Scientist: What surface of the target does this nanobody cover?

Colleague: A patch of helices, strands and loops on a MarR family EPS-associated transcriptional regulator from Pseudomonadota. Every structure and outcome here is computed, not measured.

Scientist: The target sequence is MTTRRQTANDDTLFWTLKLLQENPGVTQRTLAKEVGINVSSINFCLKALVEKGWIKMGNFSKNPDKLSYAYLLTPTGVAEKAALTRRFLQRKMAEYEKLREEIEALQLEAGQPSTSTPAKPGL

The starting nanobody is QVQLVESGGGLVQAGGSLRLSCAASGYTFGLDVSGWYRQAPGKERELVAGINSNLGLTYYADSVKGRFTISRDNAKNTVYLQMNSLKPEDTAVYYCAAGSEDEGRWSYWGQGTQVTVSS

Co-folded model of the target and the binder:
């Protein structure tokens, strides 16, 4: 399983969909800056989202002199973002647990008490 | 400078079809969004259809969905609006617009072409 490339693509998809949901009128340049990748990579990501049917073009402004163009999540896109959110959270929790274990090991090596971990459920 | 020239307007019977064209000339680099607006006498200008040809996204107003189709020929720098099943309510001056997604505004407008749909 190619976990590194899949994880990077999932993170990019997650952040892109999250930013689009929060600010539908955002530009590709701003998306690239916020996600931390180049504009060409954002363009490829948006093309993939369009091909999947997860985003659509919408009318963002009632002012006819402004570009009323916006990227909107379709119902399918909303559902898929929810799935990405769950996977992203699972990865972040796994990273947290691994970091916690590393800190405890270092504390034992240094003779320090371990960091606070909930002692047991049901207290 | 970019100039947008509309053509294809005219008089048509209800139920008929017209195809509007919007030819862009000049330096069109960075103009990745196009749209068609219409304005009937005494009404505000409204966005009828829009296209981002780079992403393959289109937008249609509810009043024209299923009847109108926007498309772009990148080689000719021309945007089309195919209007089918025309109704008297579609009577208006139609304007094309071009803009940059990055700038968030319509930078250029055509002079308009009249479409009249007789009952």
């Amino acid at each position: 399983m190619t976990t590194r490339r899949q994880t990077a693509n999932d993170d990019t998809l997650f952040w892109t969909l999250k930013l689009l949901q929060e600010n539908p009128g955002v530009t590709q340049r701003t998306l690239a800056k916020e996600v931390g990748i180049n504009v060409s990579s954002i363009n490829f990501c948006l093309k993939a989202l369009v091909e999947k049917g997860w985003i659509k073009m919408g009318n963002f402004s009632k002012n006819p002199d402004k570009l009323s163009y916006a990227y909107l999540l379709t119902p399918t896109g909303v559902a898929e973002k929810a799935a990405l959110t769950r996977r992203f959270l699972q990865r972040k929790m796994a990273e947290y647990e691994k970091l916690r274990e590393e800190i405890e090991a270092l504390q034992l090596e240094a003779g320090q008490p371990s960091t606070s971990t909930p002692a047991k459920p049901g207290l | 400078q970019v100039q947008l020239v509309e053509s294809g307007g005219g008089l048509v019977q209800a139920g008929g079809s017209l195809r509007l064209s919007c030819a862009a000339s000049g330096y069109t680099f960075g103009l990745d969004v196009s749209g068609w607006y219409r304005q009937a006498p005494g009404k505000e200008r409204e966005l009828v259809a829009g296209i981002n040809s780079n992403l393959g996204l289109t937008y249609y107003a509810d009043s024209v969905k299923g009847r109108f189709t926007i498309s772009r020929d990148n080689a000719k720098n021309t945007v089309y609006l195919q209007m089918n099943s025309l109704k008297p309510e579609d009577t208006a001056v139609y304007y094309c617009a071009a803009g940059s997604e990055d700038e968030g505004r319509w930078s250029y407008w055509g002079q308009g072409t009249q479409v009249t749909v007789s009952s």

Numbering runs sequentially along each chain, not by an antibody scheme. Each trial alters the baseline, the best binder so far. First, glycine 99 to alanine and tryptophan 106 to arginine, in CDR3. Gly99 has no steady partner, while Trp106 contacts target Lys66 and Leu67. Gain, loss, or wash?

Colleague: A predicted gain, so both stay. Arg106 holds nothing steadily, but Ala99 and the binder's framework Tyr37 now rest against target Leu67. Covering that hydrophobic side chain may outweigh the loss.

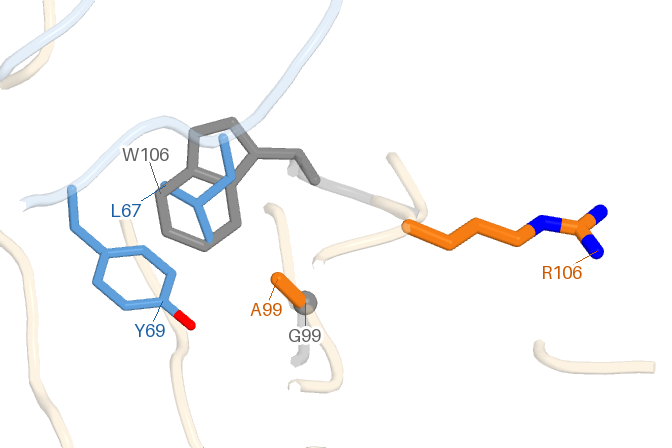
Tryptophan 106 to arginine and glycine 99 to alanine, with old side chains gray, new ones orange, and target Leu67 and Tyr69 blue. Only one of the repeated predictions is pictured each time, with dashes for its possible hydrogen bonds; only those that persist from model to model count as bonds in the text.

Scientist: Would it bind better or worse after alanine 99 to glycine and glycine 104 to arginine? Ala99 meets target Leu67, and Gly104 grazes Thr27.

Colleague: Better, by prediction, making this the baseline. The contacts don't explain it: Gly99 only brushes target Leu67, and Arg104 sits near the like charge of target Arg29.

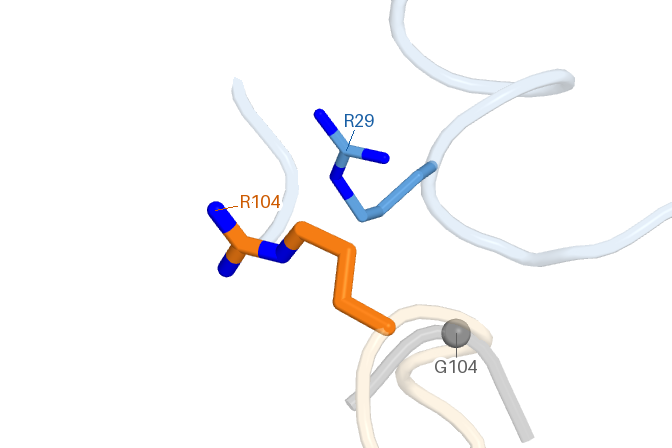
Glycine 104 to arginine, with target Arg29.

Scientist: In CDR2, Ile51 skims target Met57 and Tyr69, and Asn54 hydrogen-bonds to target Asn43. Would isoleucine 51 to serine with asparagine 54 to tyrosine improve our hit?

Colleague: No, a predicted setback, so neither stays. Ser51 remains peripheral, and Tyr54 lies against target Asn43 and Lys47. A ring may suit that polar spot less than a hydrogen-bonding amide.

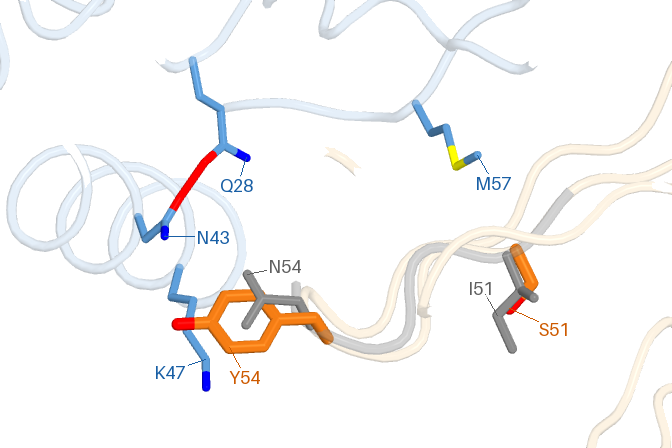
Asparagine 54 to tyrosine and isoleucine 51 to serine, with target Asn43, Lys47 and Met57.

Scientist: How would you label leucine 57 to tryptophan with tyrosine 59 to histidine? In CDR2, Leu57 covers target Val50, Lys56 and Met57, and Tyr59 covers target Met57 through Asn59.

Colleague: A large predicted loss, and the baseline stands. No reliable binding arrangement emerges. Perhaps tryptophan is too bulky there, or histidine too polar.

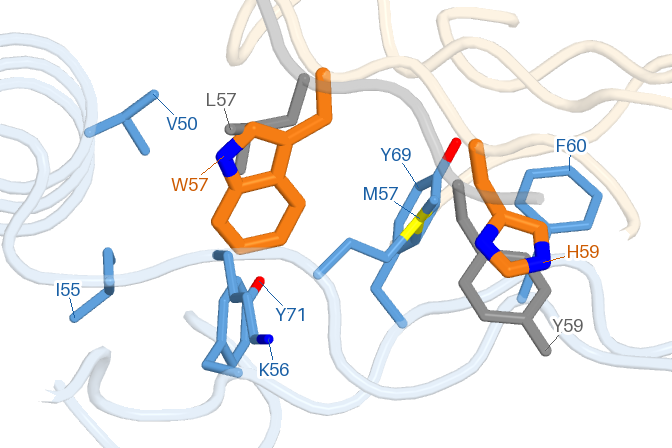
Leucine 57 to tryptophan and tyrosine 59 to histidine, with target Val50, Met57 and Phe60.

Scientist: Do asparagine 52 to serine, threonine 58 to proline and arginine 106 to tryptophan tend to improve or spoil binding? Asn52 leans on target Met57, Thr58 grazes it, and Arg106 has no steady partner.

Colleague: They are predicted to improve it, and all carry forward. Ser52 and Pro58 only brush Met57, but the restored Trp106 nestles against target Phe60, Pro64 and Leu67 and hydrogen-bonds to the Lys66 backbone. Filling that hydrophobic patch plausibly helps, though the CDR2 substitutions may contribute.

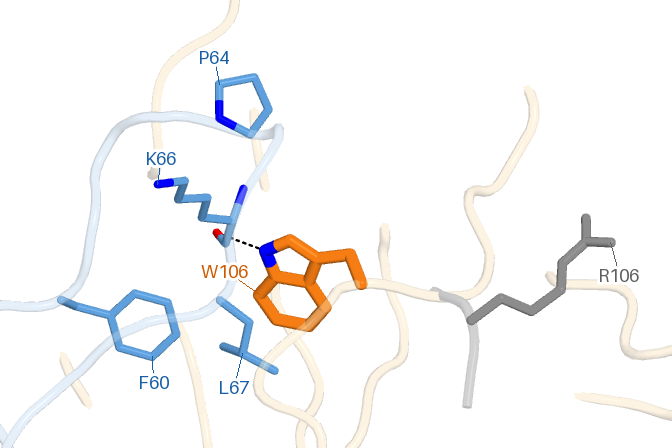
Arginine 106 to tryptophan, with target Phe60, Pro64, Lys66 and Leu67.

Scientist: Which way does binding move with valine 33 to tyrosine and glycine 50 to isoleucine? Val33, in CDR1, sits against target Phe60, Leu67 and Tyr69. Gly50, in CDR2, skims Phe60.

Colleague: Sharply downward in the prediction, so both are dropped. Tyr33 hydrogen-bonds to target Tyr71 and Ile50 makes little contact, while binder positions 33 and 106 both lose Phe60. The added bulk probably disturbs a close fit.

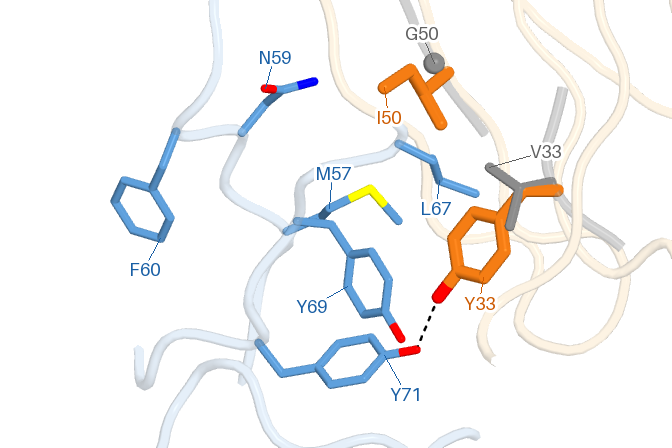
Valine 33 to tyrosine and glycine 50 to isoleucine, with target Met57, Phe60 and Tyr71.

Scientist: Quick check on glycine 99 to arginine with arginine 104 to glutamate. Gly99 grazes target Leu67. Arg104 now rests on target Thr27 and hydrogen-bonds to the Gly25 and Leu67 backbones. Gain, loss, or wash?

Colleague: A heavy predicted loss, with no dependable placement, so neither stays. Arginine may not fit at 99, or the charge reversal at 104 may hurt.

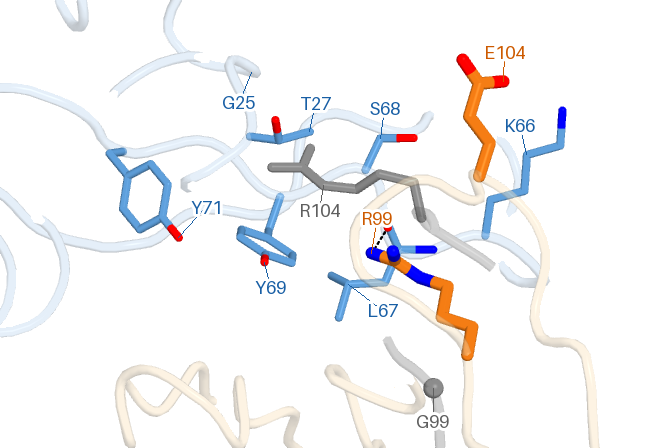
Arginine 104 to glutamate and glycine 99 to arginine, with target Gly25, Thr27 and Leu67.

Scientist: Better or worse after valine 33 to isoleucine, leucine 55 to valine and leucine 57 to phenylalanine? On the target, Val33 meets Phe60, Leu55 meets Leu46 and Lys47, and both leucines reach Tyr71.

Colleague: Much worse, as modelled, and all are dropped. Ile33 loses Phe60, Val55 trades Leu46 for target Val50, and neither Val55 nor Phe57 reaches Tyr71. Shape seems to matter beyond hydrophobicity.

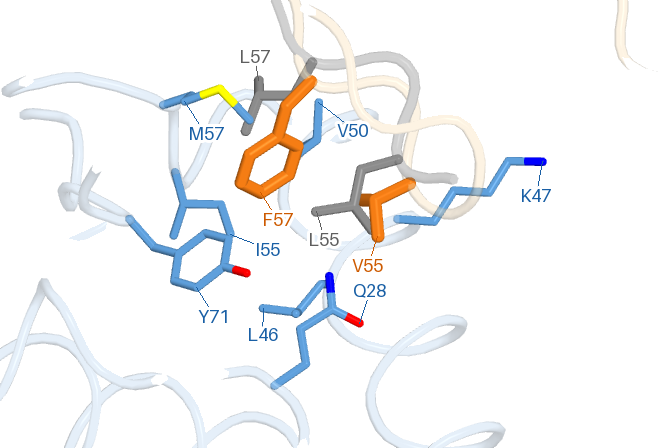
Leucine 55 to valine and leucine 57 to phenylalanine, with target Leu46, Val50 and Tyr71.

Scientist: Would proline 58 to arginine, tyrosine 59 to phenylalanine and aspartate 102 to proline improve on the baseline? Pro58 grazes target Met57, Tyr59 covers Met57, Gly58 and Phe60, and Asp102 forms a salt bridge with target Arg29.

Colleague: No, a major predicted setback. Arg58 has no steady partner, Phe59 keeps only Met57, and Pro102 shifts to target Gln28. Binder Glu103 takes over the salt bridge, so thinner packing may be the greater cost.

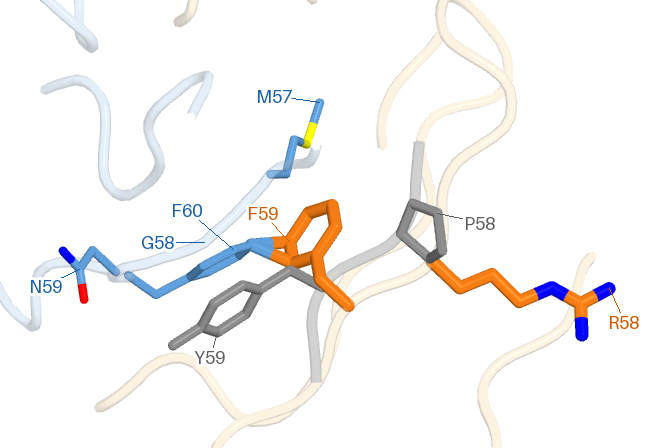
Tyrosine 59 to phenylalanine and proline 58 to arginine, with target Met57 through Phe60.

Scientist: Label tyrosine 59 to valine with glutamate 101 to phenylalanine. Tyr59 lies along target Met57, and Glu101, in CDR3, hydrogen-bonds to target Tyr71 and the Gln28 backbone.

Colleague: A large computed loss, with no trustworthy complex, so both go. Phenylalanine cannot make glutamate's side-chain hydrogen bonds and valine has less reach, so either could be responsible.

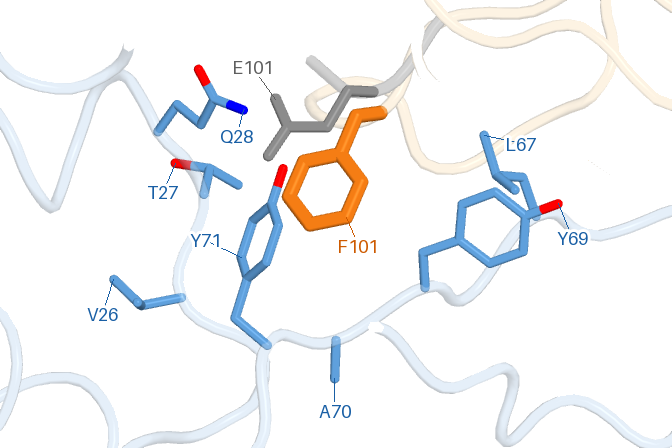
Glutamate 101 to phenylalanine, with target Thr27, Gln28 and Tyr71.

Scientist: Does glycine 50 to arginine with tyrosine 59 to glutamate improve or spoil binding? Both old residues touch target Phe60, Gly50 only lightly.

Colleague: It is expected to spoil it badly, and the baseline holds. Arg50 hydrogen-bonds to the target's Ser68 backbone, but Glu59 loses target Gly58, and binder Leu57 slips off Lys56 and Tyr71. Charges may sit poorly on this largely nonpolar surface.

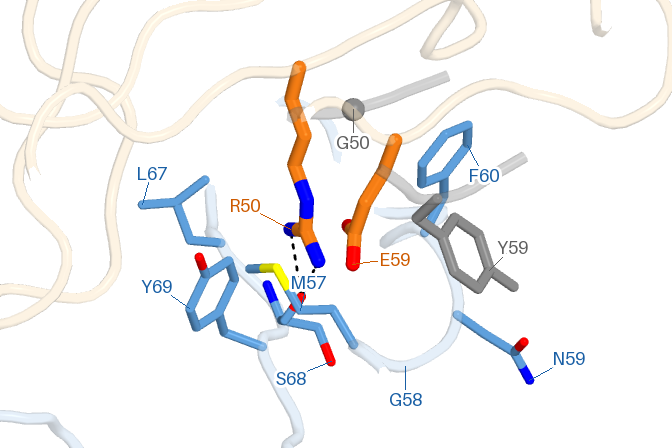
Tyrosine 59 to glutamate and glycine 50 to arginine, with target Met57, Phe60 and Ser68.

Scientist: Where does binding go with glycine 99 to arginine and arginine 104 to tyrosine? Both old residues touch target Leu67, and Arg104 also holds Gly25 and Thr27.

Colleague: Far downward, by prediction, so neither is kept. The binder finds no convincing position, possibly because Arg99 crowds Leu67.

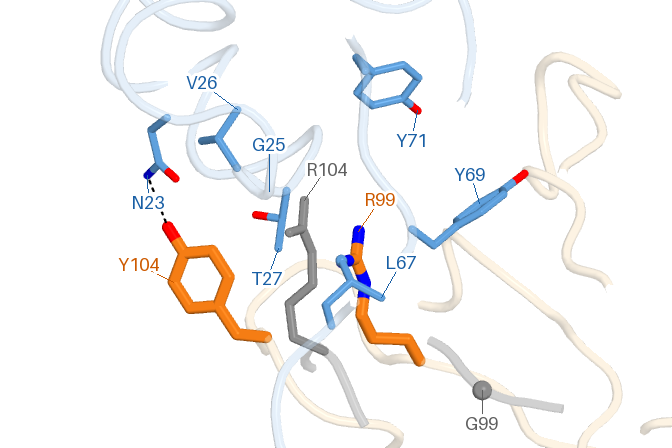
Arginine 104 to tyrosine and glycine 99 to arginine, with target Gly25, Thr27 and Leu67.

Scientist: Take tyrosine 59 to asparagine and arginine 104 to glutamate, replacing the residues on target Met57 and Thr27 respectively. Gain, loss, or wash?

Colleague: A steep predicted loss, and both go. Asn59 hydrogen-bonds to the target's Met57 and Gly58 backbones. Glu104 keeps the backbone bond to target Leu67 but loses Gly25 and Thr27. The new bonds apparently cannot compensate.

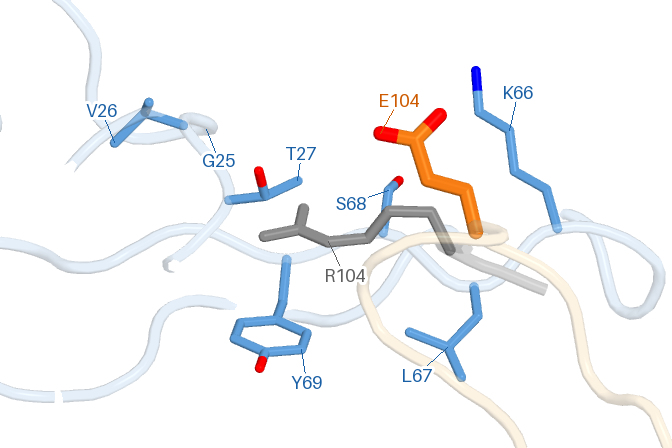
Arginine 104 to glutamate, with target Gly25, Thr27 and Leu67.

Scientist: Better or worse with glycine 99 to arginine and arginine 104 to glutamine? Again, Gly99 borders target Leu67, and Arg104 spans Gly25, Thr27 and Leu67.

Colleague: Far worse in the prediction, with no settled arrangement, so the baseline stays. Arg99 is a recurring suspect, but it never appears without a change at 104.

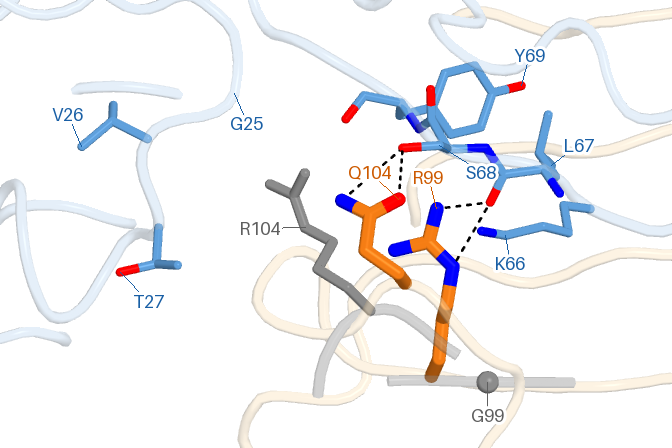
Arginine 104 to glutamine and glycine 99 to arginine, with target Gly25, Thr27 and Leu67.

Scientist: Would tyrosine 59 to phenylalanine with aspartate 102 to glutamate improve our hit? Tyr59 covers target Met57, Gly58 and Phe60, and Asp102 pairs with target Arg29.

Colleague: No, a severe predicted setback, without a reliable complex to explain it. Tyrosine's hydroxyl or aspartate's shorter reach may matter.

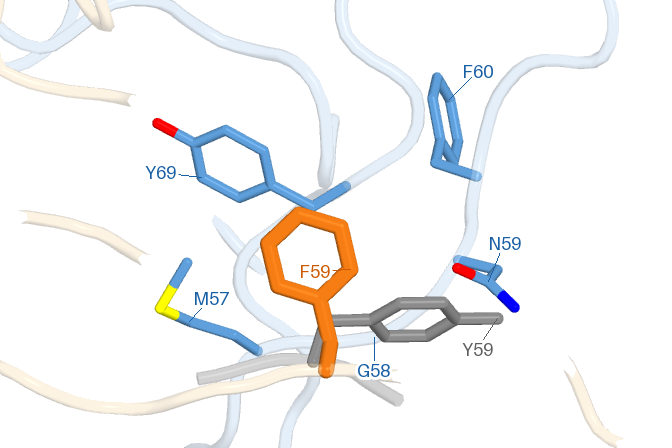
Tyrosine 59 to phenylalanine, with target Met57, Gly58 and Phe60.

Scientist: What label fits valine 33 to tryptophan, glutamate 101 to threonine and arginine 104 to methionine? On the target, Val33 meets Phe60, Glu101 bonds to Gln28 and Tyr71, and Arg104 to Gly25.

Colleague: A large predicted loss, so none stays. The binder's placement is uncertain, and crowding or lost hydrogen bonds could each contribute.

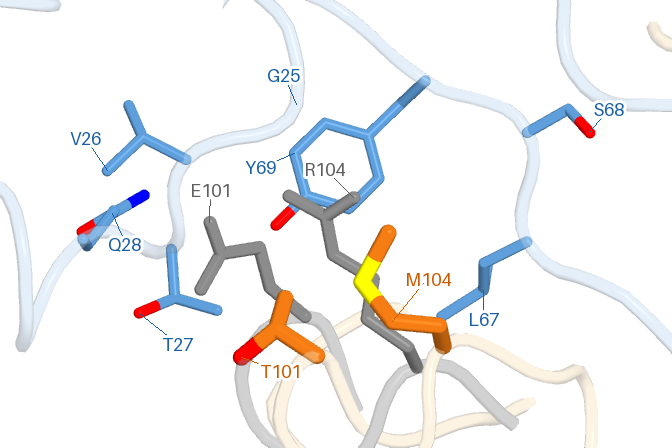
Arginine 104 to methionine and glutamate 101 to threonine, with target Gly25, Thr27 and Gln28.

Scientist: Does valine 33 to asparagine with arginine 105 to alanine help or spoil binding? Val33 sits among target Phe60, Leu67 and Tyr69, and Arg105, in CDR3, just brushes Leu67.

Colleague: It is predicted to spoil it greatly, leaving no credible arrangement, and both are dropped. A polar amide probably suits that hydrophobic cluster poorly, though Ala105 may share the blame.

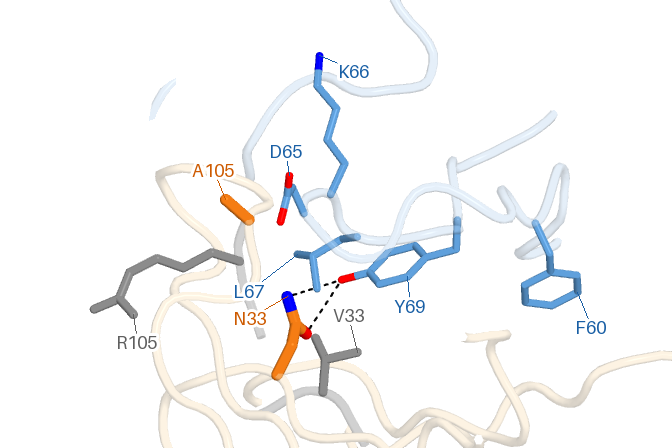
Valine 33 to asparagine and arginine 105 to alanine, with target Phe60, Leu67 and Tyr69.

Scientist: Which design comes out best?

Colleague: The one from the fifth trial: QVQLVESGGGLVQAGGSLRLSCAASGYTFGLDVSGWYRQAPGKERELVAGISSNLGLPYYADSVKGRFTISRDNAKNTVYLQMNSLKPEDTAVYYCAAGSEDERRWSYWGQGTQVTVSS

Its net substitutions are asparagine 52 to serine, threonine 58 to proline and glycine 104 to arginine. It is predicted to bind far better than the start, with a confidently modelled interface.

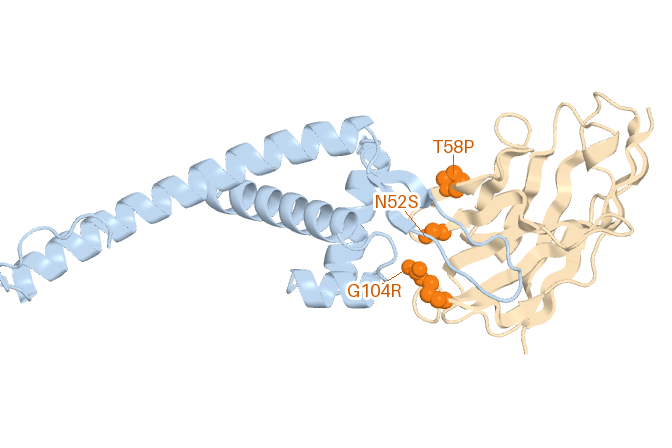
The final complex, with the target pale blue, the binder pale orange, and side chains that differ from the start as orange spheres.

Scientist: So what does this target want from a binder?

Colleague: The predictions favor closely fitted hydrophobic side chains: compact Val33 and aromatic Trp106 around target Phe60 and Leu67, leucines at 55 and 57 beside target Tyr71, and Tyr59 along target Met57. Of these, only Trp106 is ever absent from an improved design.

They also favor polar anchors in CDR3: Glu101 bonding to target Gln28 and Tyr71, Asp102 pairing with target Arg29, and Arg104 reaching the target's Gly25 backbone.

They disfavor bulk at binder positions 33, 50 and 99, a polar residue at 33, and replacing Tyr59 or Arg104. Because the substitutions come in groups, each of these preferences remains an inference.